# Nanobody mutations at a loop and strand surface of an immunity protein

A phenylalanine in a loop, flanked by a leucine and a glutamate, is the most distinctive residue of this site on the Immunity protein 45 domain-containing protein from Lachnospiraceae. The site also takes in a helical segment and strands that mix hydrophobic, small polar and charged side chains.

Target sequence: MKYDELDFFEFFESEPFYLFEKEVGICSYSYEKDDFKIYASLSCYEDCIGIVISYKESTVYSGEIRNIKEIKKFDTDILKVVTDKNWIFLKKWPNIGIDFDERLE

Starting nanobody (VHH) sequence: EVQLVESGGGLVQPGRSLTLSCAASGFNSGIGVRGWYRQAPGKQRELVAAIYRDYTYYADSVKGRFTISRDNAKNSIYLQMNSLRPEDTALYYCAAYRLVEDDAYWGQGTQVTVSS

Predicted complex (target, then binder):
Amino acid sequence: MKYDELDFFEFFESEPFYLFEKEVGICSYSYEKDDFKIYASLSCYEDCIGIVISYKESTVYSGEIRNIKEIKKFDTDILKVVTDKNWIFLKKWPNIGIDFDERLE
Amino acid sequence: EVQLVESGGGLVQPGRSLTLSCAASGFNSGIGVRGWYRQAPGKQRELVAAIYRDYTYYADSVKGRFTISRDNAKNSIYLQMNSLRPEDTALYYCAAYRLVEDDAYWGQGTQVTVSS
Repeated sequence: MKYDELDFFEFFESEPFYLFEKEVGICSYSYEKDDFKIYASLSCYEDCIGIVISYKESTVYSGEIRNIKEIKKFDTDILKVVTDKNWIFLKKWPNIGIDFDERLE
Repeated sequence: EVQLVESGGGLVQPGRSLTLSCAASGFNSGIGVRGWYRQAPGKQRELVAAIYRDYTYYADSVKGRFTISRDNAKNSIYLQMNSLRPEDTALYYCAAYRLVEDDAYWGQGTQVTVSS
């Protein structure tokens, strides 16, 4: 999958943390607002991203987006995930969230 | 509370095989990334292998000889170590990261000694 680390840094407002050594290529980004956290975990060797949303340390959403072609900035507060079949939006405004858009035709 | 317990270490001759196990207990949510580190006396701890979903990683020094695997039903990971060499002698630790808390958990280690 294609993505730019700057777009992730702008959305998550933080550097990634690496799971194990940096050479392993598994990292996670997180962003927190109003006791909600959104985590995005990725490996540069797979076309997927793991998403976890928590509220006060309790998981309220956990899922995986597969078959990703590209992840890119859509807006300062929105990342657009382009898959084979649809668009998925990771949002941090007005609230942390994830939207599945079926407008791909 | 999360605990990681390694087992399967021992003294073996060069060229032989061992299987290490790491069982996780005391946790209520999935552990996202699991792996093995090792540390020989007088050396820095080094990553040996990691497993995340369908992705596996191996250090160059063990690639082709070691295989990491997982059994989600037993909440365990394994390290199959083939063609062992004296330089594989080390204390082997399992490690786990939980994605939601950004926390790492460590086992106490199991000793592997490869000597003729």

All structures here are predicted, and all outcomes are computed from their interfaces rather than measured. Residues are numbered sequentially along each chain, without an antibody numbering scheme. Each design is made from the best design so far and compared with it.

## 1. G35Q

The CDR1 mutation G35Q scores below the starting design and is dropped. Glutamine adds a polar side chain where there was none, but neither nanobody can be placed reliably on the target, so contacts cannot explain the decline.

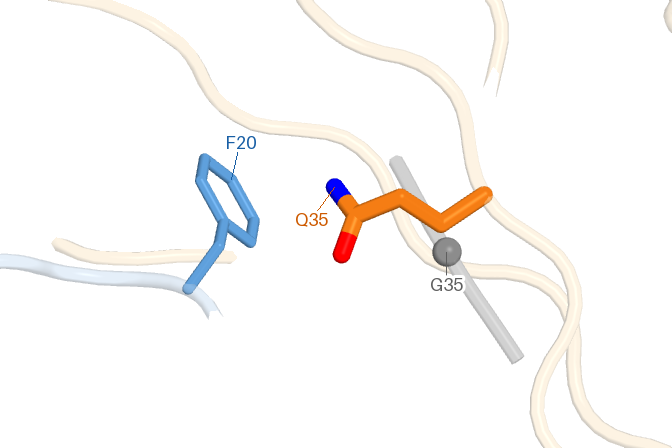
G35Q near target Phe20, with the old side chain gray, the new one orange and target residues blue. These views use one predicted model apiece and draw its polar contacts as dashes; the discussion ignores those that don't recur across predictions.

## 2. R53T and V100W

Together, R53T in CDR2 and V100W in CDR3 leave the modelled interaction about the same. The pair removes a positive charge and adds a large aromatic ring, yet the binding orientation stays uncertain. Neither mutation is kept.

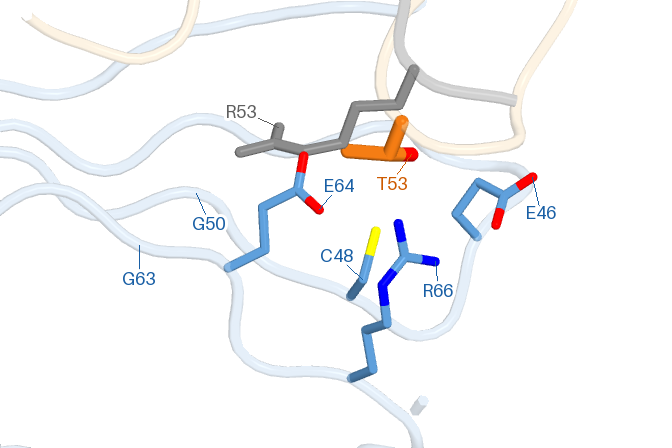
R53T with target Glu46, Cys48, Glu64 and Arg66.

## 3. Y57V

Y57V, in CDR2, underperforms in silico, so the binder retains Tyr57. Valine offers less reach and packing surface than tyrosine, although without a dependable model of either complex this is only a possible cause.

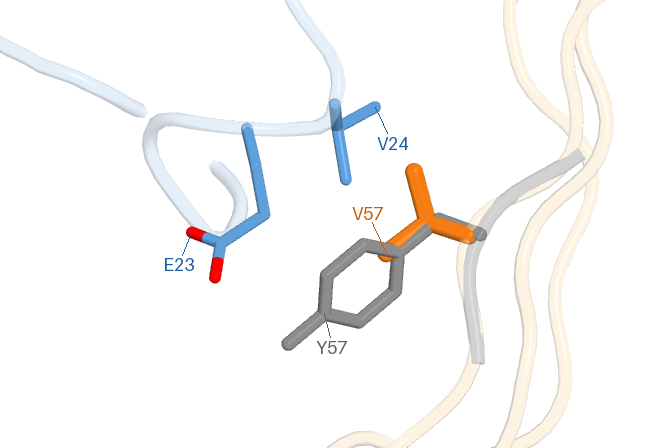
Y57V beside target Glu23 and Val24, with the old binder superimposed on the new pose.

## 4. Y55N

The CDR2 mutation Y55N is expected to have little effect on affinity. Exchanging the aromatic ring for a short amide leaves the nanobody's placement unresolved, and the starting sequence remains the best design so far.

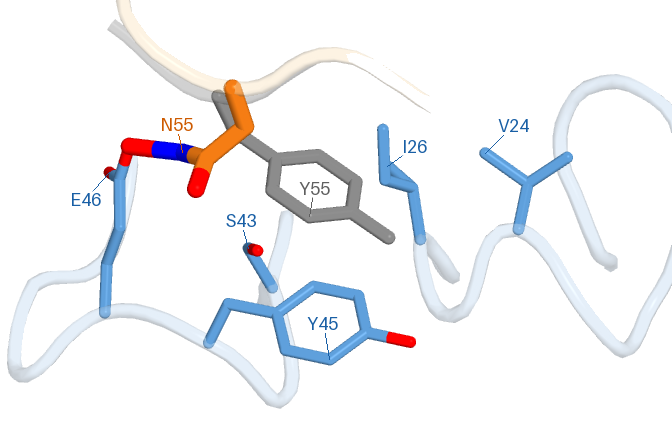
Y55N among target Val24, Ile26, Ser43, Tyr45 and Glu46.

## 5. V33L

With V33L in CDR1, the design scores about level with the start. Leucine lengthens a side chain that is already hydrophobic, but no trustworthy contacts emerge, and the binder keeps Val33.

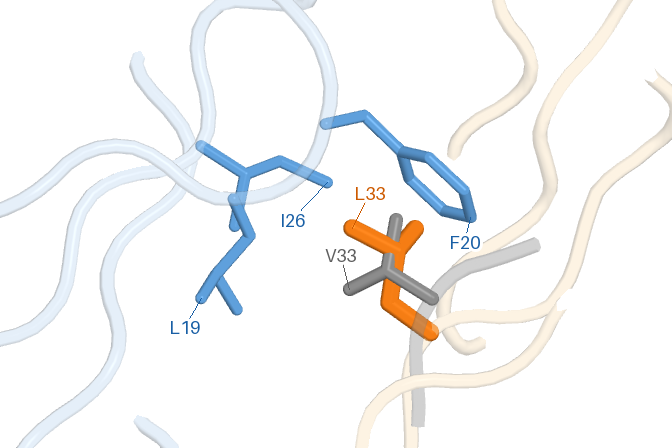
V33L with target Leu19, Phe20 and Ile26.

## 6. A104T

A104T, in CDR3, scores far above the start and gives the best design so far. The nanobody now takes up a credible position on the target, in which binder Thr104 only grazes the target's loop phenylalanine, Phe20.

So light a contact does not explain so large a gain. Threonine is branched at its β-carbon and favors an extended backbone, so it may help shape the base of CDR3, but that is an inference. The mutation is carried forward.

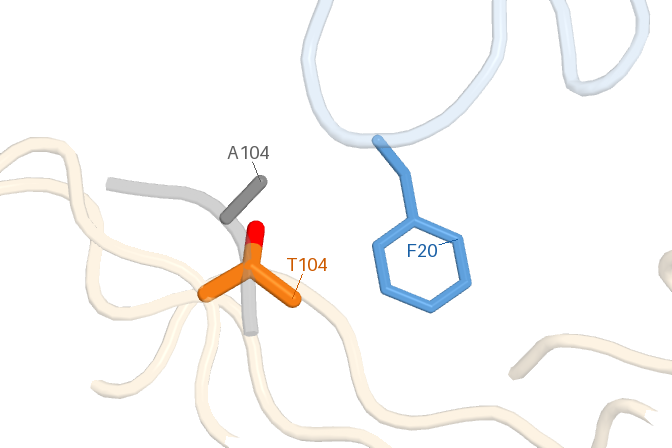
A104T next to target Phe20.

## 7. Y55R

Y55R, in CDR2, performs about as well in silico as design 6 and is not adopted. Binder Tyr55 hydrogen bonds to the backbone of target Val24 and lies against Val24, Ile26 and Glu46. Arginine preserves the hydrogen bond but gives up the packing.

Elsewhere, binder Tyr52 and Leu99 gain contact with target Leu19, while binder Ala50 and Ala95 lose target Phe20. The retained bond and this exchange of contacts may account for the even result.

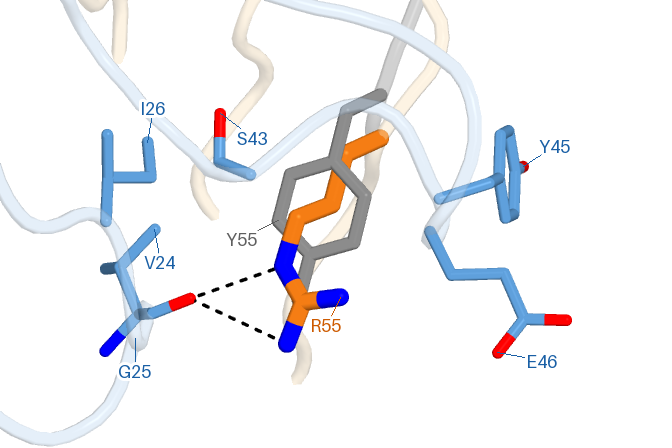
Y55R with target Val24, Ile26, Ser43 and Glu46.

## 8. L99D

The CDR3 mutation L99D is expected to reduce affinity relative to design 6. Binder Leu99 rests against target Phe17, Tyr39 and Val52, a largely hydrophobic patch, whereas aspartate only brushes Tyr39 and Val52. Other contacts shift too, with binder Val100 moving from target Ser54 to Val52.

A short, charged side chain probably covers this patch poorly and is costly to withdraw from water. The leucine stays.

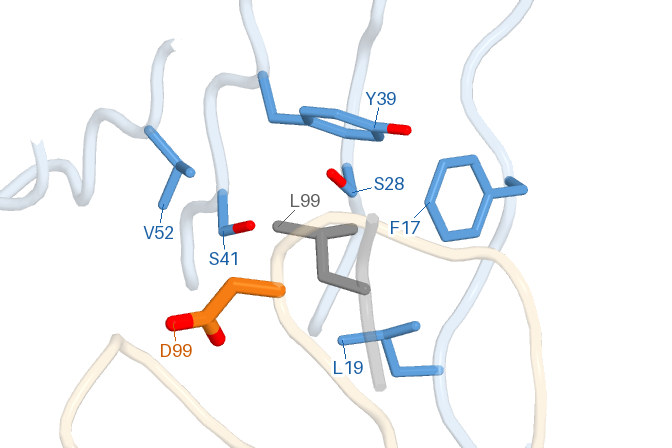
L99D facing target Phe17, Leu19, Tyr39 and Val52.

## 9. Y55H

With Y55H in CDR2, predicted affinity is essentially unchanged. Like tyrosine, histidine hydrogen bonds to the backbone of target Val24 and contacts Ile26. It trades packing against target Val24 and Glu46 for packing and a hydrogen bond with Ser43, and the shifts around target Leu19 and Phe20 seen in design 7 recur.

The position seems to accept several side chains that can donate the bond to the backbone. Design 6 remains the best design so far.

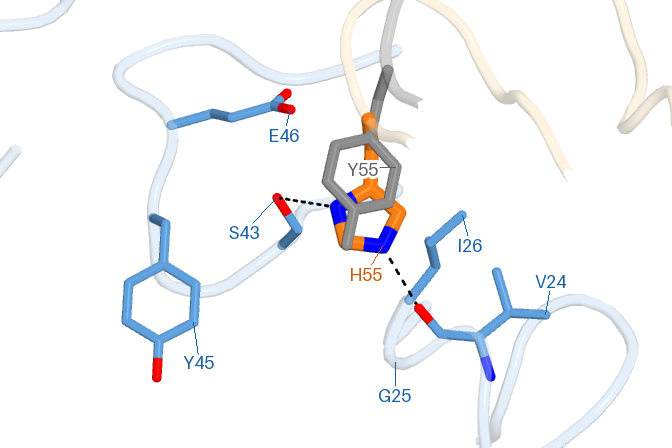
Y55H beside target Val24, Ile26, Ser43 and Glu46.

## 10. I31P

I31P, in CDR1, makes the modelled interaction stronger. Binder Ile31 has no consistent partner on the target, whereas proline sits against the target strand residues Val52 and Thr59. Binder Tyr52 also gains packing against target Leu19 and Ser41, binder Leu99 switches from target Phe17 to Leu19, and binder Ala95 leaves target Phe20.

Proline restricts the backbone and presents a compact nonpolar ring, so it may both steady CDR1 and fit the strand surface. I31P joins A104T in the best design so far.

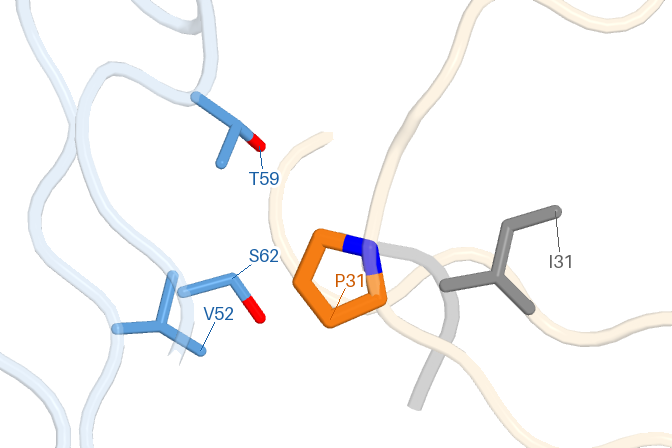
I31P with target Val52, Thr59 and Ser62.

## 11. Y55E and V100I

Combining Y55E in CDR2 with V100I in CDR3 is expected to hurt binding, and both are discarded. Binder Glu55 hydrogen bonds to target Ser43 but loses the tyrosine's bond to the Val24 backbone and much of its packing. It also brings a negative charge close to target Glu46. Binder Ile100 keeps the valine's contacts with target Ser54 and Glu57 and adds Tyr39.

Charge repulsion and the lost backbone bond make glutamate the more plausible cause, but neither mutation is tested alone.

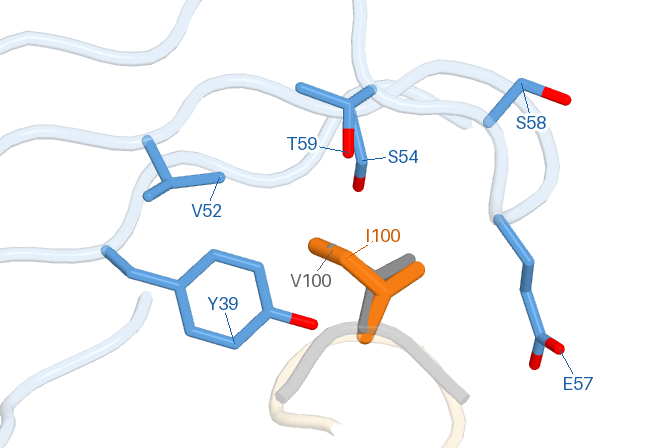
V100I among target Tyr39, Val52, Ser54 and Glu57.

## 12. R53F

The CDR2 mutation R53F scores about the same as design 10 and is set aside. Binder Arg53 hydrogen bonds to the backbone of target Gly63 and leans on Glu64. Phenylalanine cannot form that bond and instead lies over target Gly50, Gly63 and Glu64, while binder Tyr52 gains a hydrogen bond to target Ser41.

Glycines leave a strand surface open to a flat ring, and the new contacts may roughly offset the lost bond.

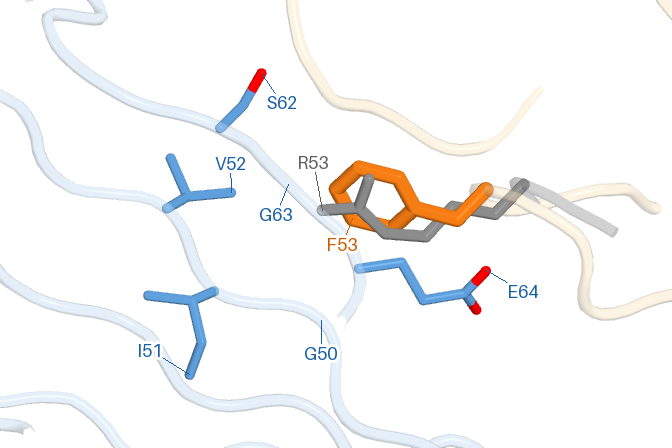
R53F with target Gly50, Val52, Gly63 and Glu64.

## 13. A50K and V100K

With A50K in CDR2 and V100K in CDR3, the design scores far below design 10. Beforehand, binder Ala50 contacts target Phe20, and binder Val100 contacts target Ser54 and Glu57. With both lysines, the complex no longer has a reliable arrangement.

A long, charged side chain may not fit where alanine meets the phenylalanine, although the two effects cannot be separated. Added positive charge does not automatically suit an acidic target, and neither lysine is kept.

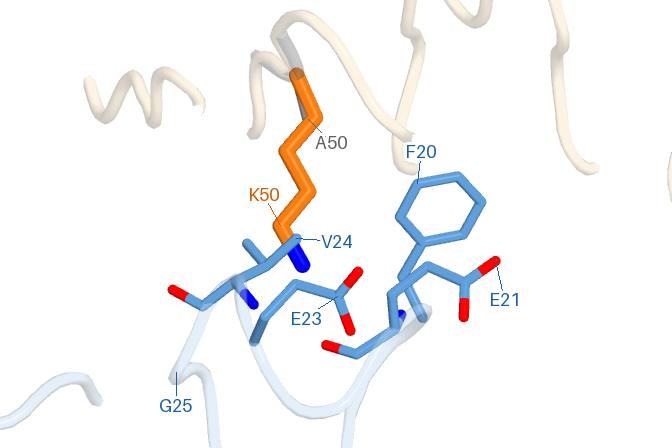
A50K near target Phe20, Glu21, Glu23 and Val24, with the variant superimposed on the earlier design's pose.

## 14. R53F and D54S

The CDR2 pair R53F and D54S outperforms design 10 in silico and becomes the best design so far. Binder Asp54 forms a salt bridge with target Arg66 but also sits near the like charge of target Glu64. Serine gives up the bridge and hydrogen bonds to Glu64, including through the backbone. Binder Phe53 replaces the arginine's hydrogen bond with packing across target Gly50, Val52, Gly63 and Glu64. In addition, binder Pro31 reaches target Ser62, and binder Tyr52 bonds to target Ser41.

Because R53F alone is neutral, D54S makes the difference here, probably by turning repulsion into hydrogen bonding. Whether serine would help without the phenylalanine is untested, and both are carried forward.

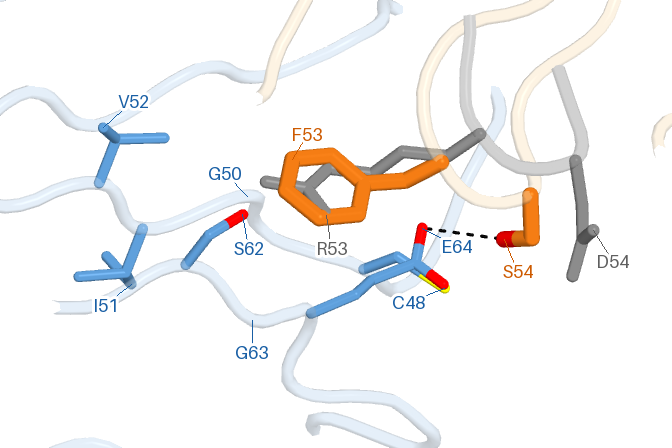
R53F and D54S with target Gly50, Val52, Ser62, Gly63 and Glu64.

## 15. A50F and E101L

A50F in CDR2 together with E101L in CDR3 makes the modelled interaction much weaker than in design 14. Binder Ala50 only skims target Val24, while phenylalanine presses against Val24 and Ile26. Binder Leu101 packs against target Glu57, which the glutamate hardly reaches.

These local gains come with losses: binder Leu47 parts from target Glu23, binder Tyr52 from target Ile26, and binder Phe53 from target Val52. Bulk at position 50 may displace neighboring contacts, but E101L could also contribute. Both are dropped.

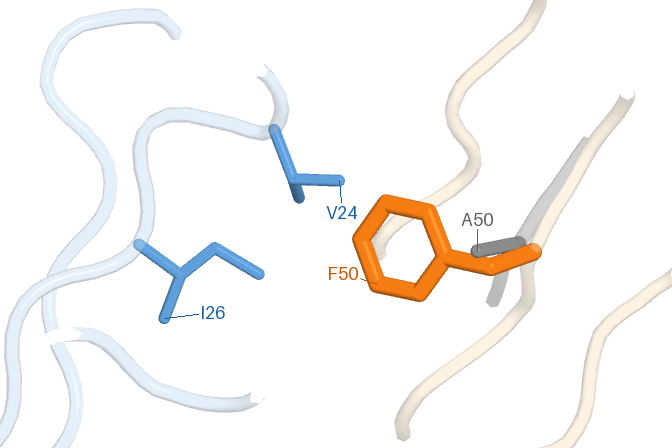
A50F beside target Val24 and Ile26.

## 16. D102E

D102E, in CDR3, is expected neither to help nor to hurt appreciably. Binder Asp102 has no persistent target contact, and the longer glutamate just reaches target Lys37. Although the charges are complementary, this marginal encounter appears to add little, and the aspartate is retained.

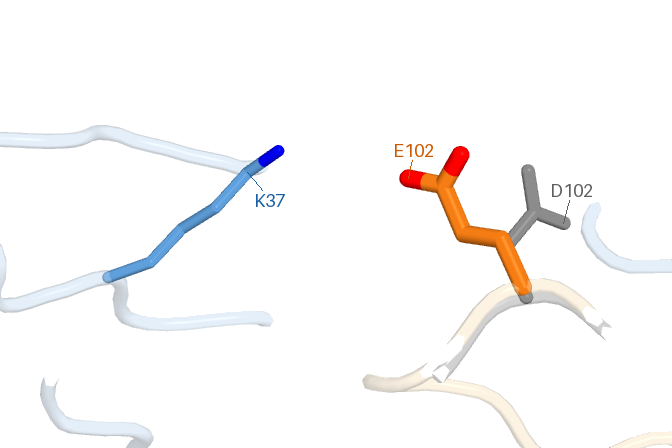
D102E near target Lys37.

## 17. L99W

The CDR3 mutation L99W is expected to reduce affinity sharply and is not kept. Tryptophan meets the same target residues as leucine, namely Leu19, Tyr39 and Val52, so the contacts alone do not explain the result. The large, rigid ring may fit the patch less well. Taken with L99D, this suggests that both size and hydrophobicity matter here.

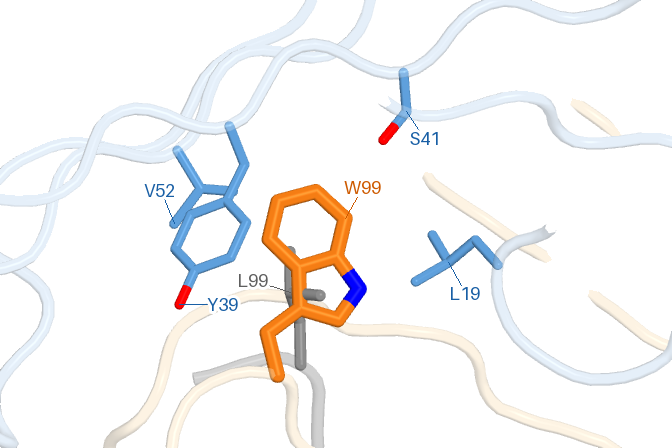
L99W among target Leu19, Tyr39, Ser41 and Val52.

## 18. R98Y

R98Y, in CDR3, scores about level with design 14 and is not adopted. Neither side chain engages the target consistently. Binder Leu99 gains target Phe17, while binder Pro31 loses target Thr59 and binder Tyr52 loses its packing and hydrogen bond with target Ser41. These indirect shifts seem to have little net effect.

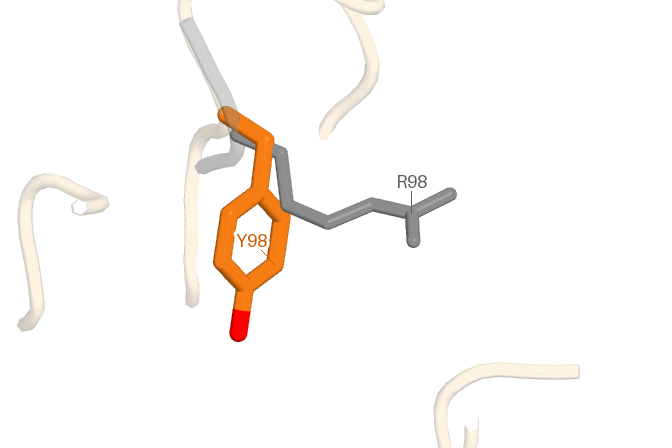
R98Y, with no target residue close enough to be drawn.

## The final design and what the target favors

Design 14 is the best overall, carrying I31P, R53F, D54S and A104T. It scores far above the start, and its interface is predicted with moderate confidence.

Final sequence: EVQLVESGGGLVQPGRSLTLSCAASGFNSGPGVRGWYRQAPGKQRELVAAIYFSYTYYADSVKGRFTISRDNAKNSIYLQMNSLRPEDTALYYCAAYRLVEDDTYWGQGTQVTVSS

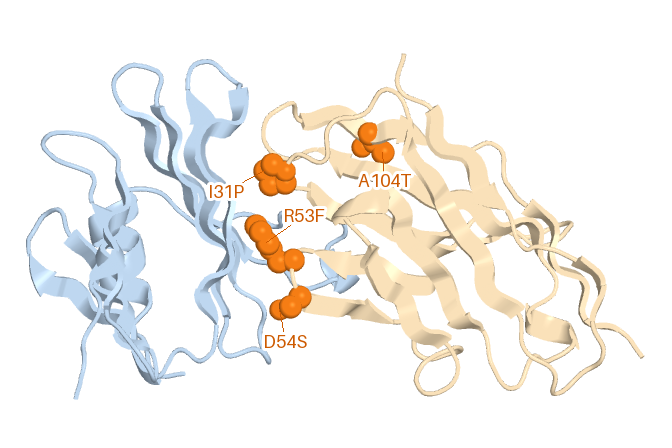
The final complex, with the target pale blue, the binder pale orange and side chains that differ from the start as orange spheres.

The predictions favor a binder that surrounds target Leu19 and Phe20 with aromatic and aliphatic side chains. Binder Val33 and Tyr97 contact both, framework Tyr37 and Leu47 meet the phenylalanine, and binder Tyr52 and Leu99 meet the leucine. Binder Tyr57 covers the target's helical Glu23 and Val24. Threonine is strongly preferred to alanine at binder position 104, possibly for its effect on loop shape.

Along the target strands, the models favor a compact proline at binder position 31, a medium-sized hydrophobic residue at 99, and a small, neutral hydrogen bonding residue at 54 beside phenylalanine at 53. Binder position 55 accepts tyrosine, histidine or arginine, each of which bonds to the backbone of target Val24.

The predictions argue against aspartate or tryptophan at binder position 99 and, without a structural explanation, against glutamine at 35 or valine at 57. More tentatively, since the evidence comes from paired mutations, they disfavor large side chains at binder position 50 and acidic residues facing target Glu46 or Glu64.